Nanobody variants against the S1 motif domain of RRP5

The target was the S1 motif domain of the rRNA biogenesis protein RRP5 from Arabidopsis thaliana.

Target sequence: NSVVHGYVCNLIENGCFVRFLGRLTGFAPRSKAIDDPKADVSESFFVGQSVRANIVDVNQEKSRITLSLK

Starting nanobody, numbered sequentially along the chain: QVQLQESGGGLVQPGGSLRLSCAASGFSFDDGFMYWVRQAPEKGLEWVSTILLDNGYEYYKDSVKGRFTVSRDNAKNTLYLQMNSLKPEDAAQYYCAKDAGGGPVVFGRLRGRVYRGQGTQVTVSS

Structure prediction before any mutation:
Amino acid sequence: NSVVHGYVCNLIENGCFVRFLGRLTGFAPRSKAIDDPKADVSESFFVGQSVRANIVDVNQEKSRITLSLK
Amino acid sequence: QVQLQESGGGLVQPGGSLRLSCAASGFSFDDGFMYWVRQAPEKGLEWVSTILLDNGYEYYKDSVKGRFTVSRDNAKNTLYLQMNSLKPEDAAQYYCAKDAGGGPVVFGRLRGRVYRGQGTQVTVSS
């Protein structure tokens, strides 16, 4: 439930990657990034865009951080 | 200079398997994004999978999830794509790609922002 500030560093069909705290990268699935289930992620975000995100899951074994941009 | 060389393509029957390799040089295999993308004749590039080299986090296009697996061997600077349960729709020229500054690969709009190899052909026919 931590709030972080970062920027979109990459986009794929099913979500966006956000770099934060200097060197960490998390992933916001499209379901946790956009409200319109038919919209492309690239219609709502662009690389370099500053965003506020919540950390919704951390898989320490896989070093995976899941974010919500909502 | 970044260089990528794909191999391992071939002809398989529906339901068959192939393992593609992407030999990489000219960059550290611990930072940034790599992709598998594919192109069928007269079609644009289609995103298949992404790996974040920083931590090995893998993402897949929905139509291949569960059938394809990305992996890597950092000691050999090599990225792999294990393709199982192949379908005719998977037939394409497959490329590995390395980001050159970010940006989406899979939306048909990424140009000049990735390095990629010459590709390897995957043909699926009975």

All structures and effects on binding described here were inferred by computation, and none was measured.

Step 1. The binder's CDR3 received G to Q at position 103 and V to H at position 106, and the model found it about as likely to bind as before. G103 had only grazed target N10, whereas Q103 rested against target L11. Position 106 had no stable contact with either side chain, and binder F107 lost its contact with target D40. The starting design remained the parent sequence.

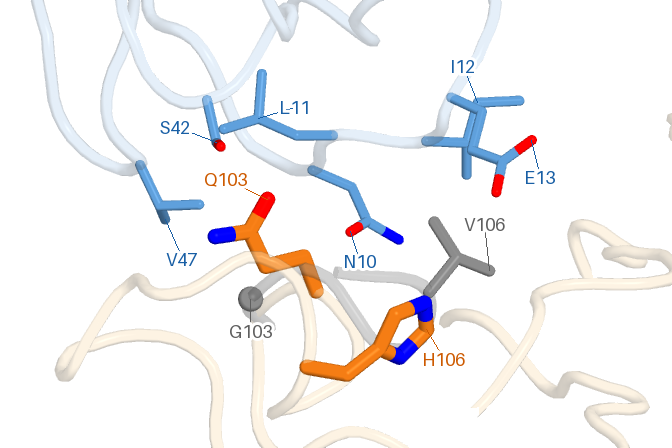
G to Q at position 103 and V to H at position 106, with old side chains in gray, new ones in orange, and target residues including N10, L11 and I12 in blue. Dashes in these pictures mark polar contacts in a single prediction; some don't hold up in repeat predictions, and the text doesn't count them.

Step 2. Pairing G to E at position 102 with V to H at position 106, both in CDR3, left the modelled likelihood of binding essentially unchanged. Neither position engaged the target consistently before or after, which may explain why the polar replacements were tolerated. Binder F107 lost contact with target E13 and D40 at little apparent cost. The mutations were not retained.

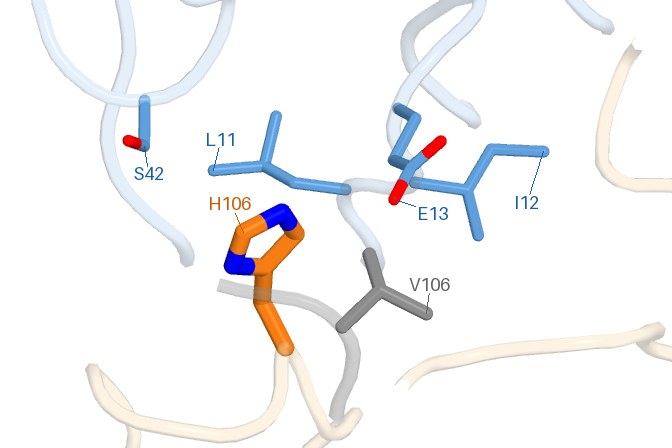
V to H at position 106 near target L11, I12, E13 and S42, with the old binder superimposed on the new pose.

Step 3. With Y to N at position 57 and E to Q at position 58, in CDR2, the binder was more likely to bind, by the model. Y57 had lain against target R64; N57 kept that contact and added a hydrogen bond to the backbone of target S63. Position 58 only brushed R64 in either form. Binder L52 shifted from target T25 to F17, while the salt bridge from binder D54 to target R19 and the contact of binder F107 with target D40 disappeared. A short amide plausibly suited the target's strand backbone, although the effects of the mutations could not be separated. Both entered the parent sequence.

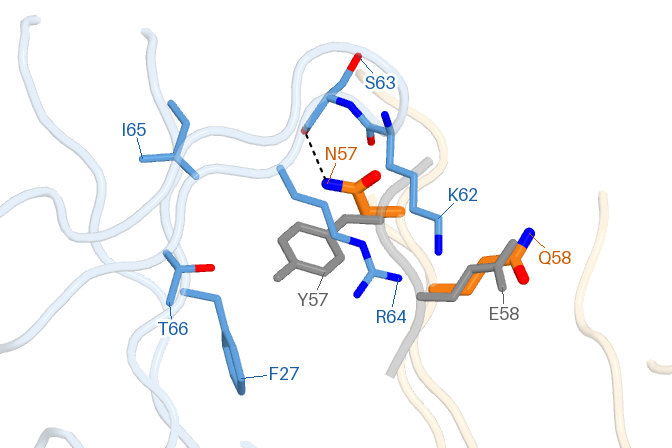
Y to N at position 57 and E to Q at position 58, beside target F27 and K62 through T66.

Step 4. The CDR3 mutation P to S at position 104 made binding more likely in the model. P104 had touched target L11 and V47 in the starting design but had no lasting contact in the current parent sequence. S104 settled against L11, and its neighbors also engaged: binder V105 formed a backbone-to-backbone hydrogen bond with L11, V106 met target I12, and F107 regained target D40. Proline restricts backbone geometry, so its removal probably let the loop align with the target strand. S104 was carried forward.

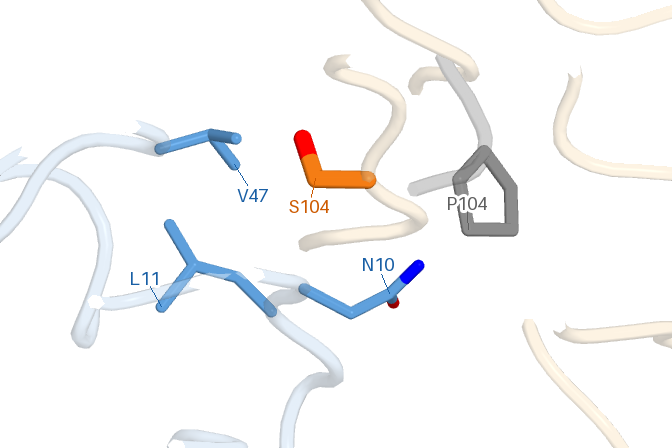
P to S at position 104 with target N10, L11 and V47, the old binder overlaid on the new pose.

Step 5. In CDR1, F to A at position 33 and Y to Q at position 35 gave a variant predicted to be far less likely to bind. F33 had covered target C9, N10 and F17, and Y35 had both leaned on N10 and hydrogen-bonded to it. The variant could not be placed reliably on the target. Removing both rings presumably hollowed out the interface, and the parent sequence was kept.

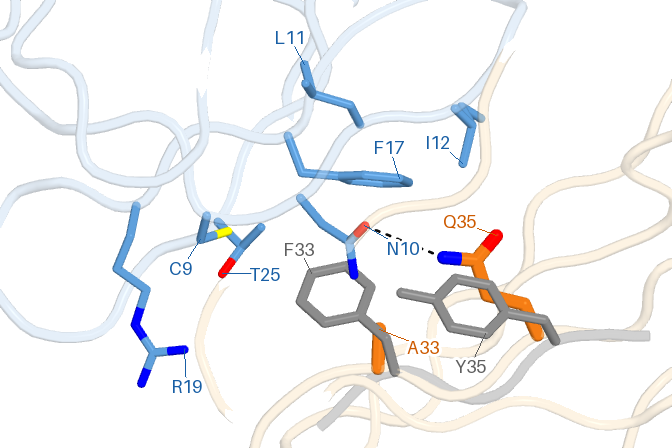
F to A at position 33 and Y to Q at position 35, with target residues including C9, N10 and F17.

Step 6. Tested alone, G to Q at position 103 in CDR3 left the binder about equally likely to bind, by the model. The backbone of G103 had by now acquired a hydrogen bond to target N10, whereas Q103 merely skimmed target C9, N10 and V47. Binder Y35 stopped packing against N10 and V105 lost its bond to target L11, while F107 reached target S42. The contacts did not clearly explain why these losses cost so little. The parent sequence retained glycine.

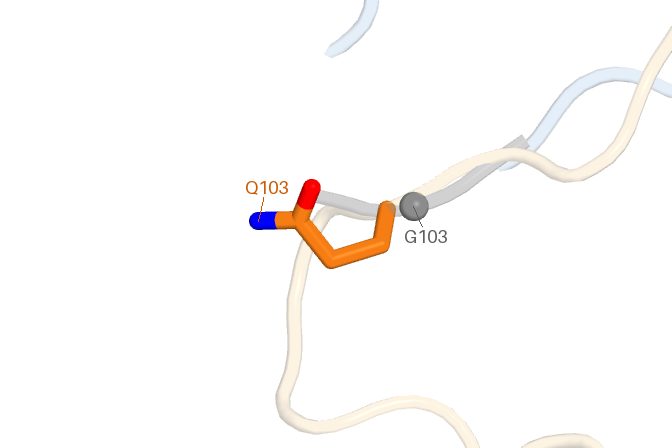
G to Q at position 103, with no target residue near enough to be drawn.

Step 7. After F to H at position 33 in CDR1, the model rated binding much less likely. H33 still met target N10 and F17 but no longer C9, and binder Y59 lost contact with target I12. Histidine is smaller and more polar than phenylalanine, so this isolated mutation suggested that the patch required a hydrophobic ring of the proper size. It was discarded.

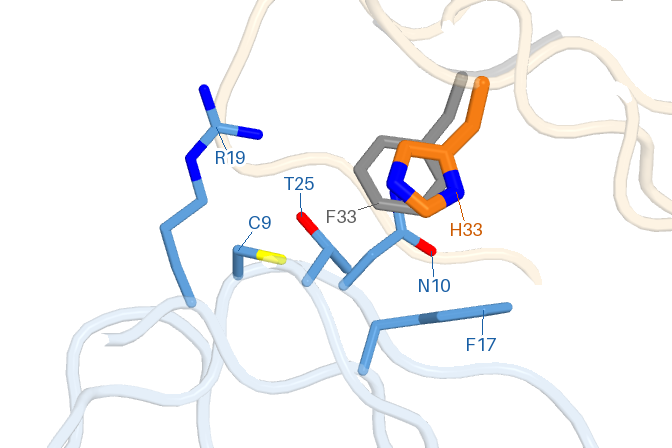
F to H at position 33, facing target C9, N10 and F17.

Step 8. The combination of N to L at position 55 in CDR2 and D to N at position 99 in CDR3 was less likely to bind, according to the model. L55 packed against target S63, which N55 by this stage only grazed, and position 99 stayed at the fringe of target N10. Elsewhere, binder Y35 lost its packing on N10, and target L11 lost both its contact with binder S104 and its backbone bond to V105. Loosening of CDR3 may have outweighed the local gain, but neither mutation could be singled out, and neither was kept.

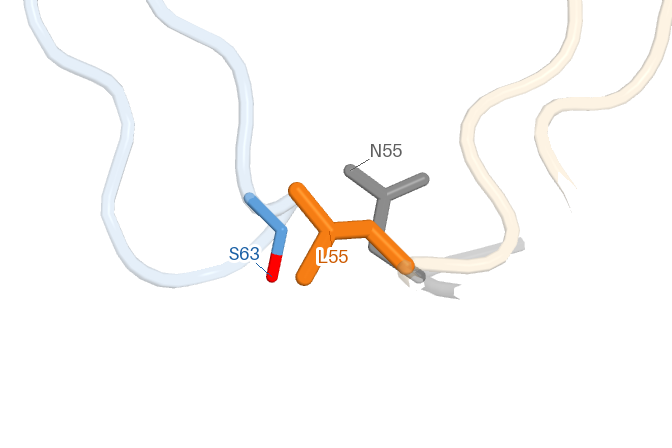
N to L at position 55, next to target S63.

Step 9. N to D at position 55 in CDR2 made no appreciable difference to the predicted likelihood of binding. These similarly sized residues each made only glancing contact with target S63, suggesting a peripheral site that could accept a charge. Binder N57 gained a hydrogen bond to the backbone of target K62, while L52 lost target F17. The parent sequence stayed as it was.

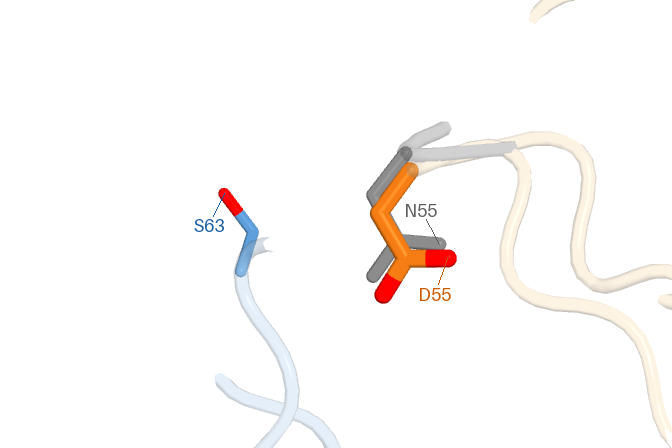
N to D at position 55, shown with target S63.

Step 10. A variant carrying F to R at position 33 in CDR1 and G to S at position 103 in CDR3 was far less likely to bind in the model. F33 had sat on target C9, N10 and F17, and the G103 backbone had bonded to N10; no dependable binding geometry emerged for their replacements. Because position 103 had tolerated glutamine, a charged arginine on a largely nonpolar patch was the likelier cause, though it was not tested alone. Both mutations were dropped.

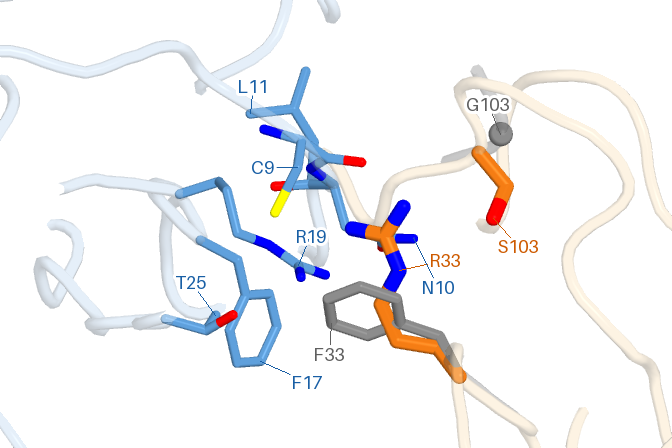
F to R at position 33 and G to S at position 103 near target C9, N10, L11 and F17, with the variant superimposed on the earlier design's pose.

Step 11. F to Y at position 33 in CDR1, together with N to W at position 57 in CDR2, made predicted binding much less likely. Y33 retained target N10 and F17 but lost C9, as histidine had, and binder Y35 no longer packed against N10. W57 exchanged the hydrogen bond to the target S63 backbone for one to the K62 backbone, and lay against S63 and R64. The added hydroxyl at position 33 may have fitted poorly, although the bulky tryptophan could also have contributed. The variant was set aside.

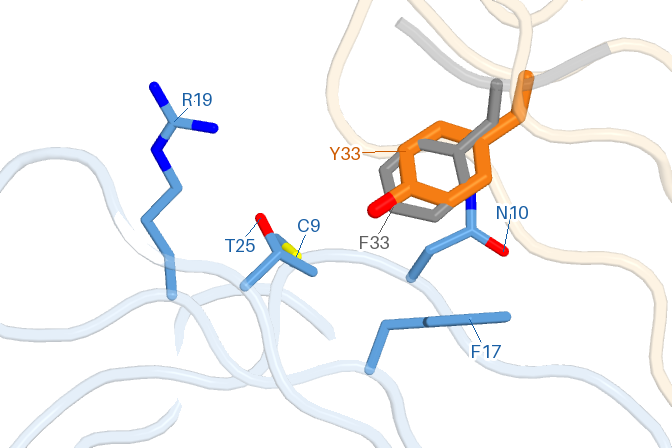
F to Y at position 33, with target C9, N10, F17, R19 and T25.

Step 12. Mutating T to Y at position 50 in CDR2 left the binder far less likely to bind, by the model. T50 had touched target F17, whereas Y50 contacted N10, I12 and F17 and hydrogen-bonded to N10. However, binder Y35 lost its hydrogen bond and packing with N10, and L52 lost F17. The large ring appeared to win its contacts by displacing well-placed neighbors. Threonine remained in the parent sequence.

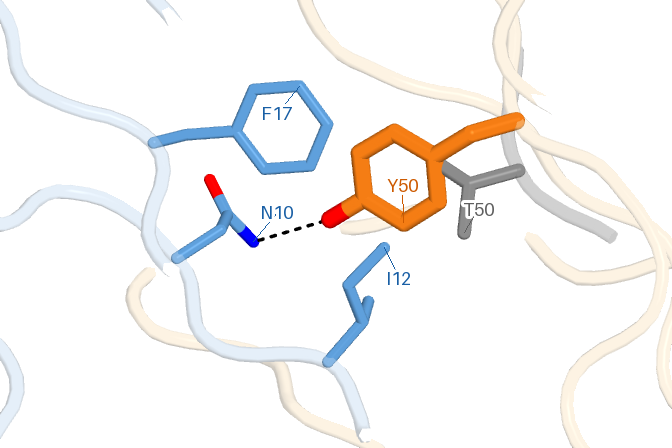
T to Y at position 50, beside target N10, I12 and F17.

Step 13. For N to D at position 57 in CDR2 with V to K at position 105 in CDR3, the model judged binding much less likely. N57 had hydrogen-bonded to the backbone of target S63, and V105 had paired its own backbone with target L11. The variant's placement was too uncertain to assign contacts. Aspartate lacks the hydrogen-bond donor of the asparagine side chain, and lysine favors an extended backbone less than valine does, so either could have been responsible. Neither was adopted.

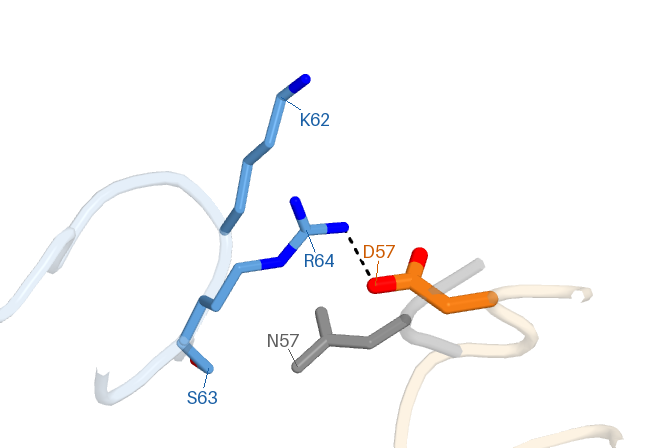
N to D at position 57, alongside target K62, S63 and R64.

Step 14. F to V at position 33 in CDR1 and Q to L at position 58 in CDR2 produced a design computed to be far less likely to bind. In the parent sequence, F33 covered target C9, N10 and F17, and the Q58 backbone hydrogen-bonded to target R64. No reliable complex was obtained for the variant. Leucine could in principle preserve a backbone bond, which pointed tentatively to valine being too short to replace the ring. The parent sequence was unchanged.

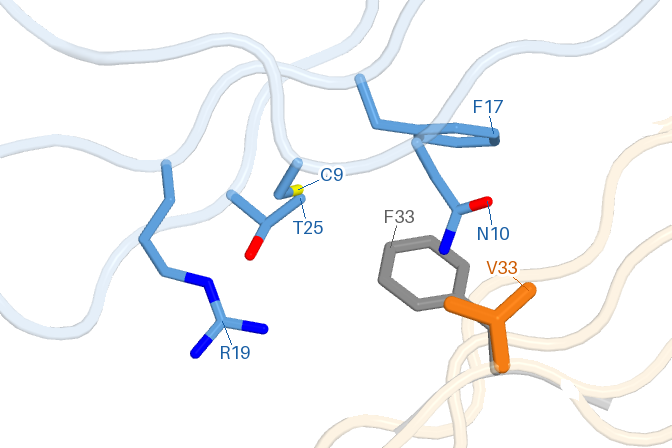
F to V at position 33, near target C9, N10 and F17.

Step 15. When F to S at position 33 in CDR1 accompanied Q to Y at position 58 in CDR2, binding became much less likely in the model. The binder had no well-defined position, so nothing could be identified as replacing the F33 packing or the Q58 backbone bond to target R64. A small polar serine would be expected to leave target C9 and F17 uncovered, although an effect of Y58 could not be excluded. These mutations were not carried forward.

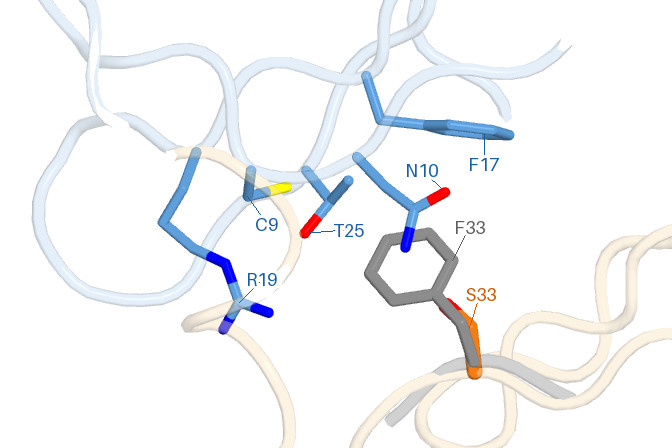
F to S at position 33 with target C9, N10 and F17, the variant overlaid on the earlier design's pose.

Step 16. With N to T at position 55 in CDR2 and F to G at position 107 in CDR3, the model found the binder more likely to bind. T55 rested against target S63, which N55 had only brushed. The F107 ring had lain against the acidic target residues E13 and D40, whereas G107 hydrogen-bonded to D40 through its backbone. A flexible, polar stretch of backbone may have suited this charged surface better than a hydrophobic ring, but the gain could not be assigned to either mutation alone. Both were retained.

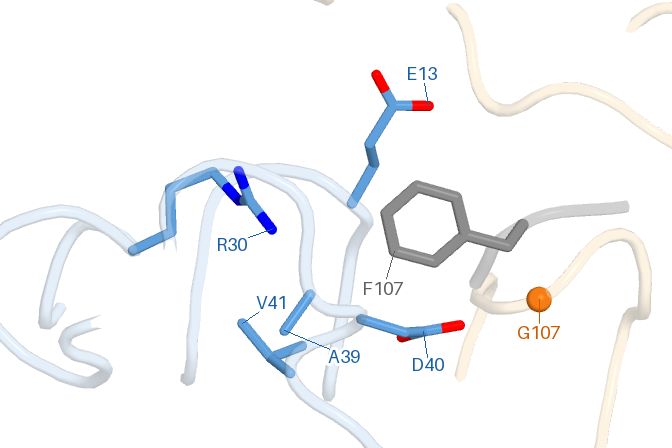
F to G at position 107, with target residues including E13, D40 and V41.

The best design was the product of step 16, and it was predicted to be far more likely to bind than the start. It carried T55, N57, Q58, S104 and G107, and its interface was modelled with moderate confidence.

Final sequence: QVQLQESGGGLVQPGGSLRLSCAASGFSFDDGFMYWVRQAPEKGLEWVSTILLDTGNQYYKDSVKGRFTVSRDNAKNTLYLQMNSLKPEDAAQYYCAKDAGGGSVVGGRLRGRVYRGQGTQVTVSS

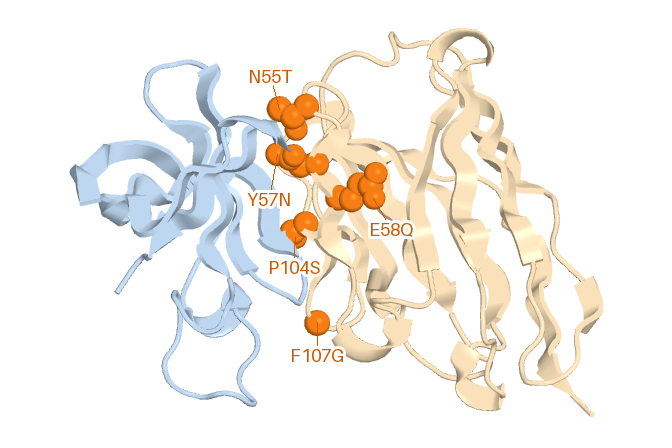
The whole final complex, with the target in pale blue, the binder in pale orange, and the side chains that differ from the start as orange spheres.

Overall, the predictions favored an aromatic core over the target's strands. Binder F33 covered target C9, N10 and F17, and every variant lacking it fared far worse, although only histidine was tested alone. Beside it, binder Y35 hydrogen-bonded to target N10, while a compact T50 and a hydrophobic L52 met target F17. Binder W47 and Y59 packed around target I12, the Y60 backbone bonded to target N14, and K61 formed a salt bridge with target E13, but these positions were never varied.

Around that core, the predictions favored small residues and hydrogen bonds involving the backbone: a neutral amide at binder position 57 against target S63, serine in place of proline at 104 with V105 paired to target L11, and glycine at 107 beside target D40, tested together with threonine at 55. Binder positions 102, 103 and 106 tolerated some polar replacements without benefit. By the model, the changes to avoid were replacing F33, crowding position 50 with a large ring, and combining D57 with K105 or, less severely, L55 with N99.